The target is a Crp/Fnr family transcriptional regulator from Rubinisphaera, possibly just one domain of it: MYECETNVANCPIFRDMSEQEREAVFQLCEIREFRRGVSVLIEGNDHPHGVWTIRSGHCEVVHQSPEVGEKQVNFLHSGAIFGEISFFDPRPHSATVRVVEPAELLFFPTEALTELQESQPRAAQQFILNMGRIMAQKLRRIDARLLAEMVVTAGLPSSR

The starting binder is a nanobody, numbered sequentially along its chain: EVQLVESGGGLVQPGGSLRLSCAASGGDASLDDAGWFRQAPGKEREFVAAIDTSSGYTAYADSVKGRFTISADNSKNTAYLQMNSLKPEDTAVYYCAKSDDGWYDDWGQGTLVTVSS

A model of the two together, with the target as the first chain:
């Protein structure tokens, strides 16, 4: 939803927070602007770890395959969150996220969660809940696509 | 599950116009968060235009600003791309996509637009 672009309070990371709680999270965010062609995350790099929210602009998700080279995996716009998996389970990034239209992003560093927990524990609890909901929704969408592809690939020619 | 079907592609002369349609059906068929993408032969898929009818937001790639207009009719679950002043470099397969939480997860099969004299 582009509601995040029109009002930062509508970004999914702030869902179900009071104004005071949103401000506590926002103060720990970095605001980053990116030109077309700049990579926000680079496949194989260890850094940065944290949660990204796209406020404005567009990004593509690409993966390098030895057999086919660079492959576009998805496109992202305002309201998209990425980096949440490595936020909870730090590993080298599995894909590159690259800007295709000039973008403004919010970045919540992994280490900021401890600081938030100490200063505003309710905001920290809600932030974690929001990340869990986002991950659950993404998992449901992946499951639905996998099931649809399994039906197509497992289909047998009709003998009748 | 939602299905997206594009239509309106075809052969047009440089400087001409076409209107593409994207009809959504099944599942959650609302298109209030929709986009158009295109893929020219031998190139990667690229963003063209986006619309969010709930906020009135629209966005365009620099290469199409002022020539293309995206719109939607939620009562018909249909998105449109009006393409004016077409150029040979606009030749591509045009895809409609529906986004959910900023991720374009649902795609149509595409409609071919050829701009040639």
């Amino acid at each position: 939803m582009y509601e995040c672009e029109t009002n930062v309070a509508n970004c999914p990371i702030f869902r179900d927070m009071s104004e005071q709680e949103r401000e506590a999270v926002f103060q720990l965010c970095e605001i980053r602007e990116f030109r077309r062609g700049v990579s926000v995350l680079i496949e194989g790099n260890d850094h940065p770890h944290g949660v990204w929210t796209i406020r404005s602009g567009h990004c593509e998700v690409v993966h390098q395959s030895p057999e086919v080279g660079e492959k576009q995996v998805n496109f992202l716009h305002s309201g998209a969150i990425f980096g949440e998996i490595s936020f909870f389970d730090p590993r080298p990034h599995s894909a590159t996220v690259r800007v295709v239209e000039p973008a403004e992003l919010l970045f919540f560093p992994t280490e900021a969660l401890t600081e938030l927990q100490e200063s505003q524990p309710r905001a920290a609890q809600q932030f974690i809940l929001n990340m869990g909901r986002i991950m659950a929704q993404k998992l449901r969408r992946i499951d639905a696509r996998l099931l649809a592809e399994m039906v197509v690939t497992a289909g047998l020619p009709s003998s009748r | 599950e939602v299905q997206l079907v594009e239509s309106g592609g075809g052969l047009v002369q440089p400087g001409g116009s076409l209107r593409l349609s994207c009809a959504a059906s099944g599942g959650d068929a609302s298109l209030d968060d929709a986009g158009w993408f295109r893929q020219a032969p031998g190139k990667e898929r690229e963003f063209v235009a986006a619309i969010d009818t709930s906020s009135g937001y629209t966005a365009y790639a620099d290469s199409v600003k002022g020539r293309f207009t995206i719109s939607a009719d939620n009562s018909k679950n249909t998105a449109y791309l009006q393409m004016n002043s077409l150029k040979p470099e606009d030749t591509a397969v045009y895809y409609c996509a529906k986004s959910d939480d900023g991720w374009y997860d649902d795609w149509g099969q595409g409609t071919l637009v050829t701009v040639s004299s």

All structures and binding effects described here are computed predictions, not measurements.

Does changing the binder's Asp52 to Ser and Ser99 to Gln improve binding? No, predicted binding falls sharply, so the starting design remains the reference. In CDR2, Asp52 packs against the target's Tyr2 and hydrogen-bonds to its backbone, whereas Ser hardly reaches it. In CDR3, Gln99 keeps serine's contacts with target His77. The lost grip on Tyr2 is a plausible cause, but neither substitution is tested alone.

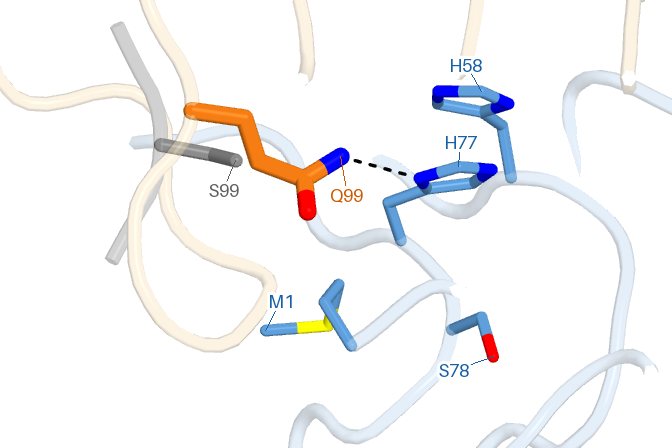
Ser99 to Gln near target His58, His77 and Ser78, with the old side chain gray, the new one orange and target residues blue. In every panel, a dashed line is a polar contact in that particular model; only those that persist from model to model count as bonds in the text.

Should I expect Asp33 to Val, in CDR1, to leave binding intact or change it? Change it, for the better in the prediction, and this becomes the reference. Asp only grazes the target's Met1 and Tyr2, while Val packs against Tyr2 and His77. A small nonpolar group probably suits these rings better than a carboxylate.

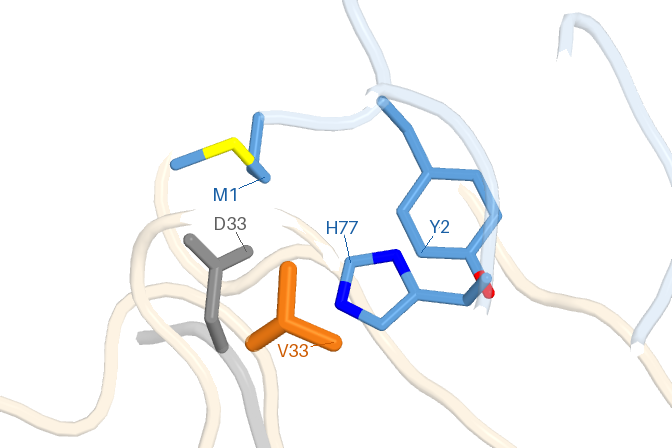
Asp33 to Val beside target Met1, Tyr2 and His77.

Is the Tyr104 to Gln variant a stronger binder than the reference, or a weaker one? Much weaker, by prediction. This CDR3 tyrosine lies against target Phe75 and His77 and hydrogen-bonds to His58, while its backbone bonds to Asn74 and Phe75. With Gln, no reliable binding arrangement emerges, suggesting that the ring helps seat the loop.

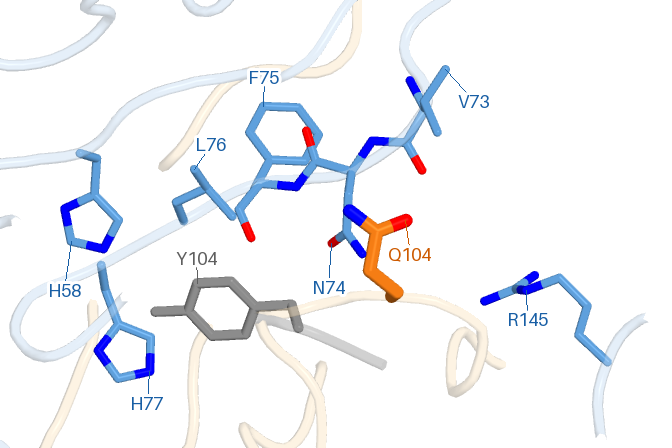
Tyr104 to Gln, overlaid on the earlier design's pose, near target His58, Phe75 and His77.

Does Trp103 to Val, also in CDR3, help the nanobody bind? No, modelled binding is worse. Trp spans the target's Val61, Asn74, Leu76, Ala80 and Lys138 and hydrogen-bonds to the Ile81 backbone. Val retains only Leu76, and seems too small to fill this largely nonpolar site.

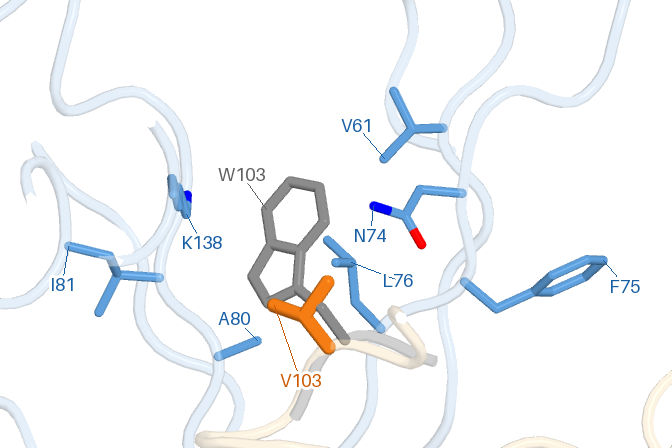
Trp103 to Val among target Val61, Leu76, Ile81 and Lys138.

Should I expect Tyr104 to Asn to preserve binding or alter it? Alter it, with a large predicted loss. As with Gln, the binder cannot be placed with confidence. An amide can form hydrogen bonds, but apparently cannot replace the ring against target Phe75 and His77.

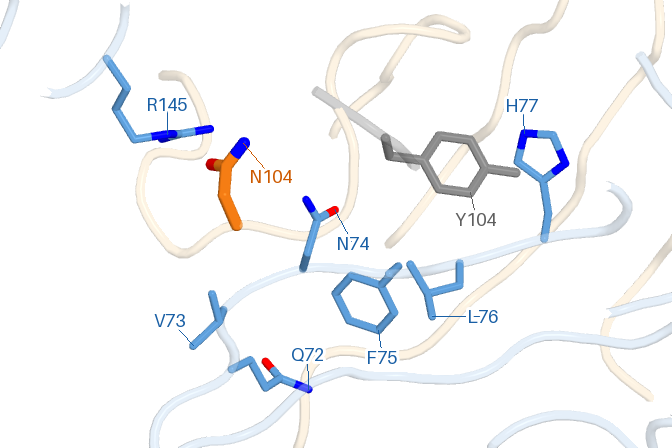
Tyr104 to Asn, overlaid on the earlier design's pose, near target Asn74, Phe75 and His77.

Which better describes the variant with Tyr57 to Phe and Ser99 to Ala, stronger or weaker? Far weaker, as modelled. In CDR2, Phe57 still rests on target Tyr2 and reaches Thr6, but loses tyrosine's hydrogen bond to Glu5. Ala99 gives up the hydrogen bond and most contact with target His77. Each substitution removes a hydroxyl, and either or both could be responsible.

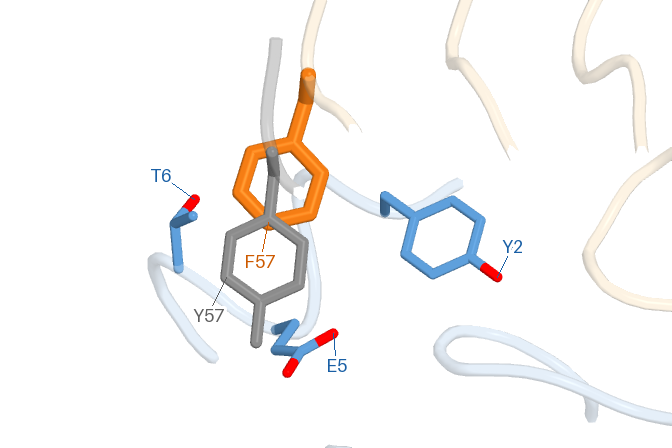
Tyr57 to Phe beside target Tyr2, Glu5 and Thr6.

Do Asp101 to Trp and Trp103 to Ile together improve binding? No, computed binding drops steeply. Trp101 trades a salt bridge with target Arg141 for packing on Met1, Pro12, Arg15, Ile134 and Gln137. Ile103 keeps the target's Asn74, Leu76 and Lys138 but loses Val61, Ala80 and the bond to Ile81. The new packing appears not to compensate, though the substitutions' effects cannot be separated.

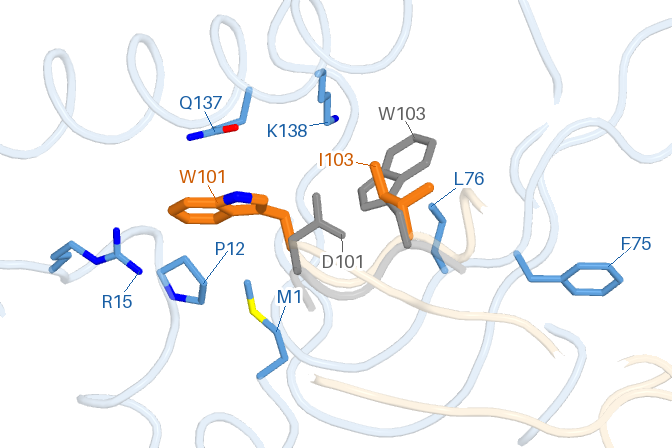
Asp101 to Trp and Trp103 to Ile, with target Pro12, Arg15, Leu76, Gln137 and Lys138.

Should I expect Val33 to Ile to leave binding as it is, or change it? Change it, for the worse in the model. Ile touches the same target residues, Tyr2 and His77, but the binder's Asp52 loses its hydrogen bond to the Tyr2 backbone. The extra carbon may crowd this corner.

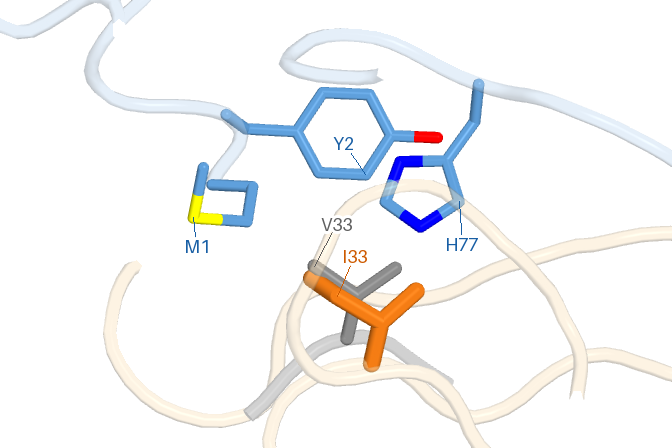
Val33 to Ile beside target Met1, Tyr2 and His77.

Is the Trp103 to Asp variant a stronger binder or a weaker one? A much weaker one is predicted. Asp forms a salt bridge with target Lys138, hydrogen-bonds to Asn74 and still touches Leu76, but loses Val61, Ala80 and Ile81. Pairing charges seems a poor exchange for filling the site.

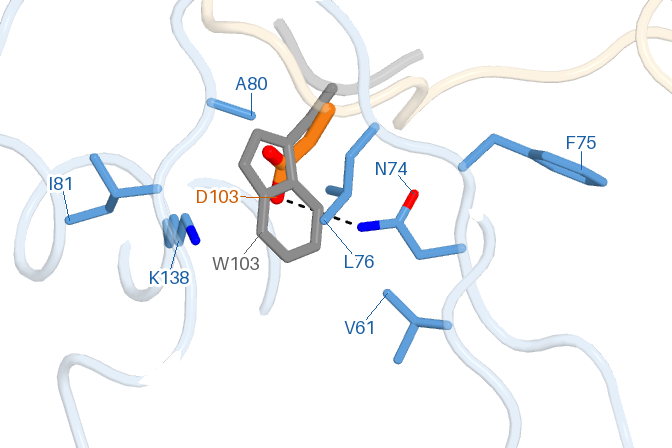
Trp103 to Asp among target Asn74, Leu76, Ile81 and Lys138.

Does Tyr57 to Gln make the nanobody bind better? Yes, predicted binding goes up, and this variant is the new reference. Like Tyr, Gln packs on target Tyr2 and hydrogen-bonds to Glu5, so a ring appears unnecessary here. The binder's Glu1 also meets target Arg160, but the contacts do not clearly explain the gain.

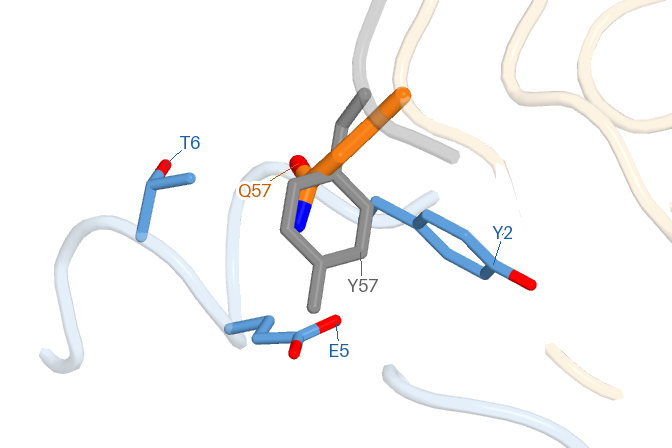
Tyr57 to Gln beside target Tyr2, Glu5 and Thr6.

Should I expect Asp105 to Trp, in CDR3, to maintain binding or shift it? Shift it, far downward in the prediction. Asp hydrogen-bonds to target Asn74 and forms salt bridges with the helix residues Arg141 and Arg145. Trp yields no dependable pose, perhaps because it is too bulky for this polar spot.

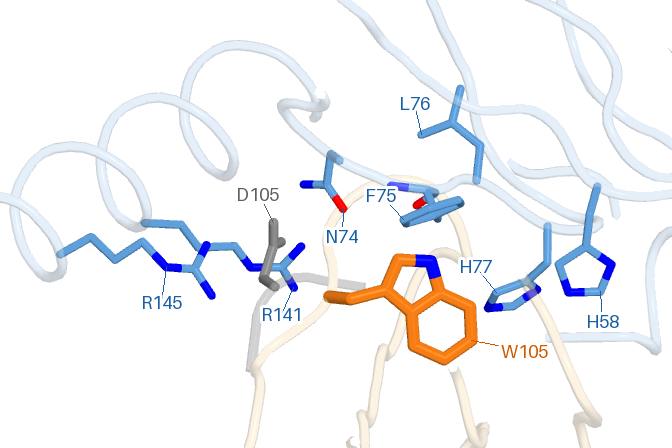
Asp105 to Trp, overlaid on the earlier design's pose, near target Asn74, Arg141 and Arg145.

Do Ser54 to Ala and Tyr104 to Lys give a stronger binder or a weaker one? A far weaker one, computationally, with no trustworthy placement on the target. Ser54, in CDR2, only brushes target Glu3, whereas Tyr104 is closely engaged with His58, Phe75 and His77. The earlier rounds make the missing ring the likelier cause, although this pair does not isolate it.

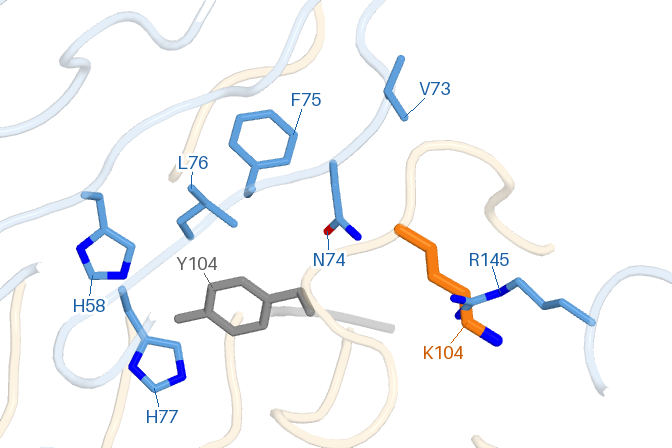
Tyr104 to Lys, overlaid on the earlier design's pose, near target His58, Phe75 and His77.

Do Gly26 to Ser and Asp105 to Asn improve binding? Yes, modelled binding rises, and both pass into the reference. Position 26, in CDR1, has no lasting target contact either way. Asn105 still packs on target Arg141 and keeps a backbone hydrogen bond to Arg145, but loses the salt bridges and the bond to Asn74. Those losses leave the improvement unexplained.

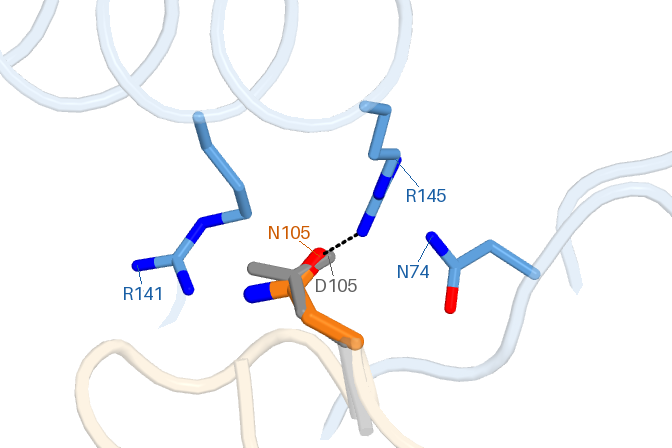
Asp105 to Asn beside target Asn74, Arg141 and Arg145.

Should I expect Ser26 to Gly to leave binding intact or change it? Leave it about intact, the prediction says, so the reference keeps Ser26. Neither residue steadily touches the target, though the binder's Gln57 loses a hydrogen bond to target Thr6. Since this reversal retains Asn105, that substitution probably accounts for the previous gain.

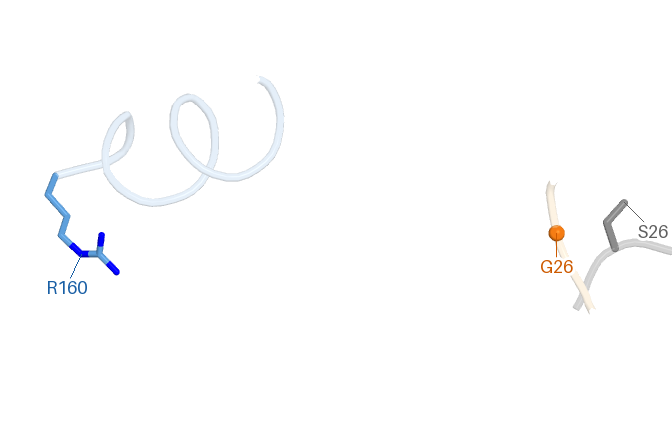
Ser26 to Gly, shown with target Arg160.

Is the variant with Asp100 to Lys and Gly102 to Thr stronger than the reference, or weaker? Much weaker, as computed. Lys100 loses the salt bridge to target Arg141 and brings a like charge near it. Thr102 keeps the backbone bond to target His77 and adds packing on Gly79 and Ala80, while the binder's Trp103 slips off Leu76. Repulsion, crowding or both may be at work.

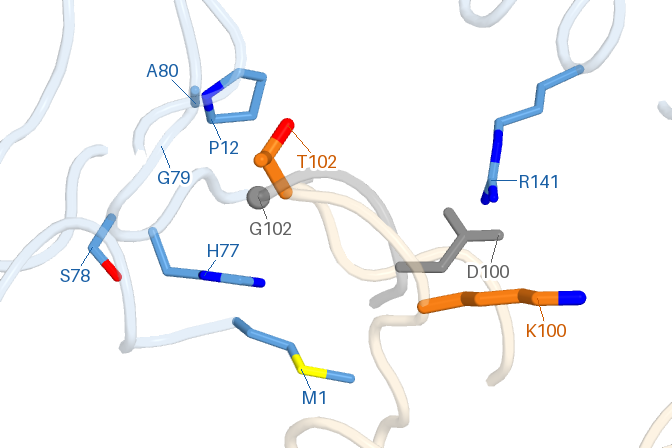
Asp100 to Lys and Gly102 to Thr, with target His77, Gly79, Ala80 and Arg141.

The best design overall carries Gly26 to Ser, Asp33 to Val, Tyr57 to Gln and Asp105 to Asn, and is predicted to bind far better than the start, with a confidently modelled interface: EVQLVESGGGLVQPGGSLRLSCAASSGDASLDVAGWFRQAPGKEREFVAAIDTSSGQTAYADSVKGRFTISADNSKNTAYLQMNSLKPEDTAVYYCAKSDDGWYNDWGQGTLVTVSS

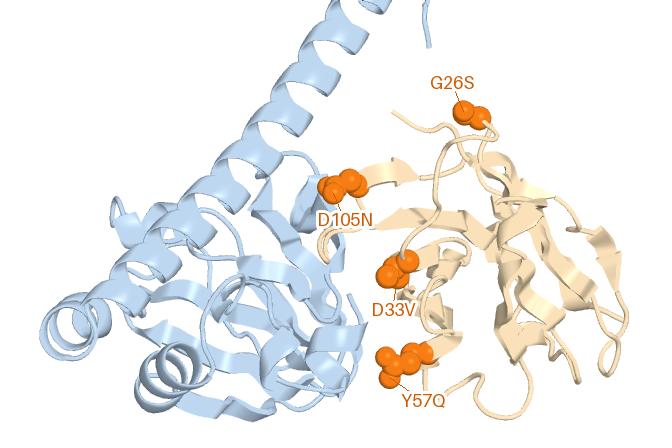
The final complex, with the target pale blue, the binder pale orange and side chains that differ from the start as orange spheres.

For this target, the predictions favor a CDR3 anchored by large aromatics: Trp103 in the site around target Leu76, and Tyr104 against His58, Phe75 and His77. The binder's framework Phe37, Arg45 and Trp107 also cover Phe75, though they go untested. Near the target's N-terminus and His77, the preference is for compact, nonpolar Val33 and hydrogen-bonding Gln57. Beside target Arg141 and Arg145, neutral Asn105 appears better than Asp.

The binder's Asp52, Ser99, Asp100, Asp101 and Gly102 look worth keeping, although each is changed only alongside another substitution. The predictions argue against smaller or charged replacements for the aromatic anchors, extra bulk at binder positions 33 and 105, and possibly a positive charge facing target Arg141.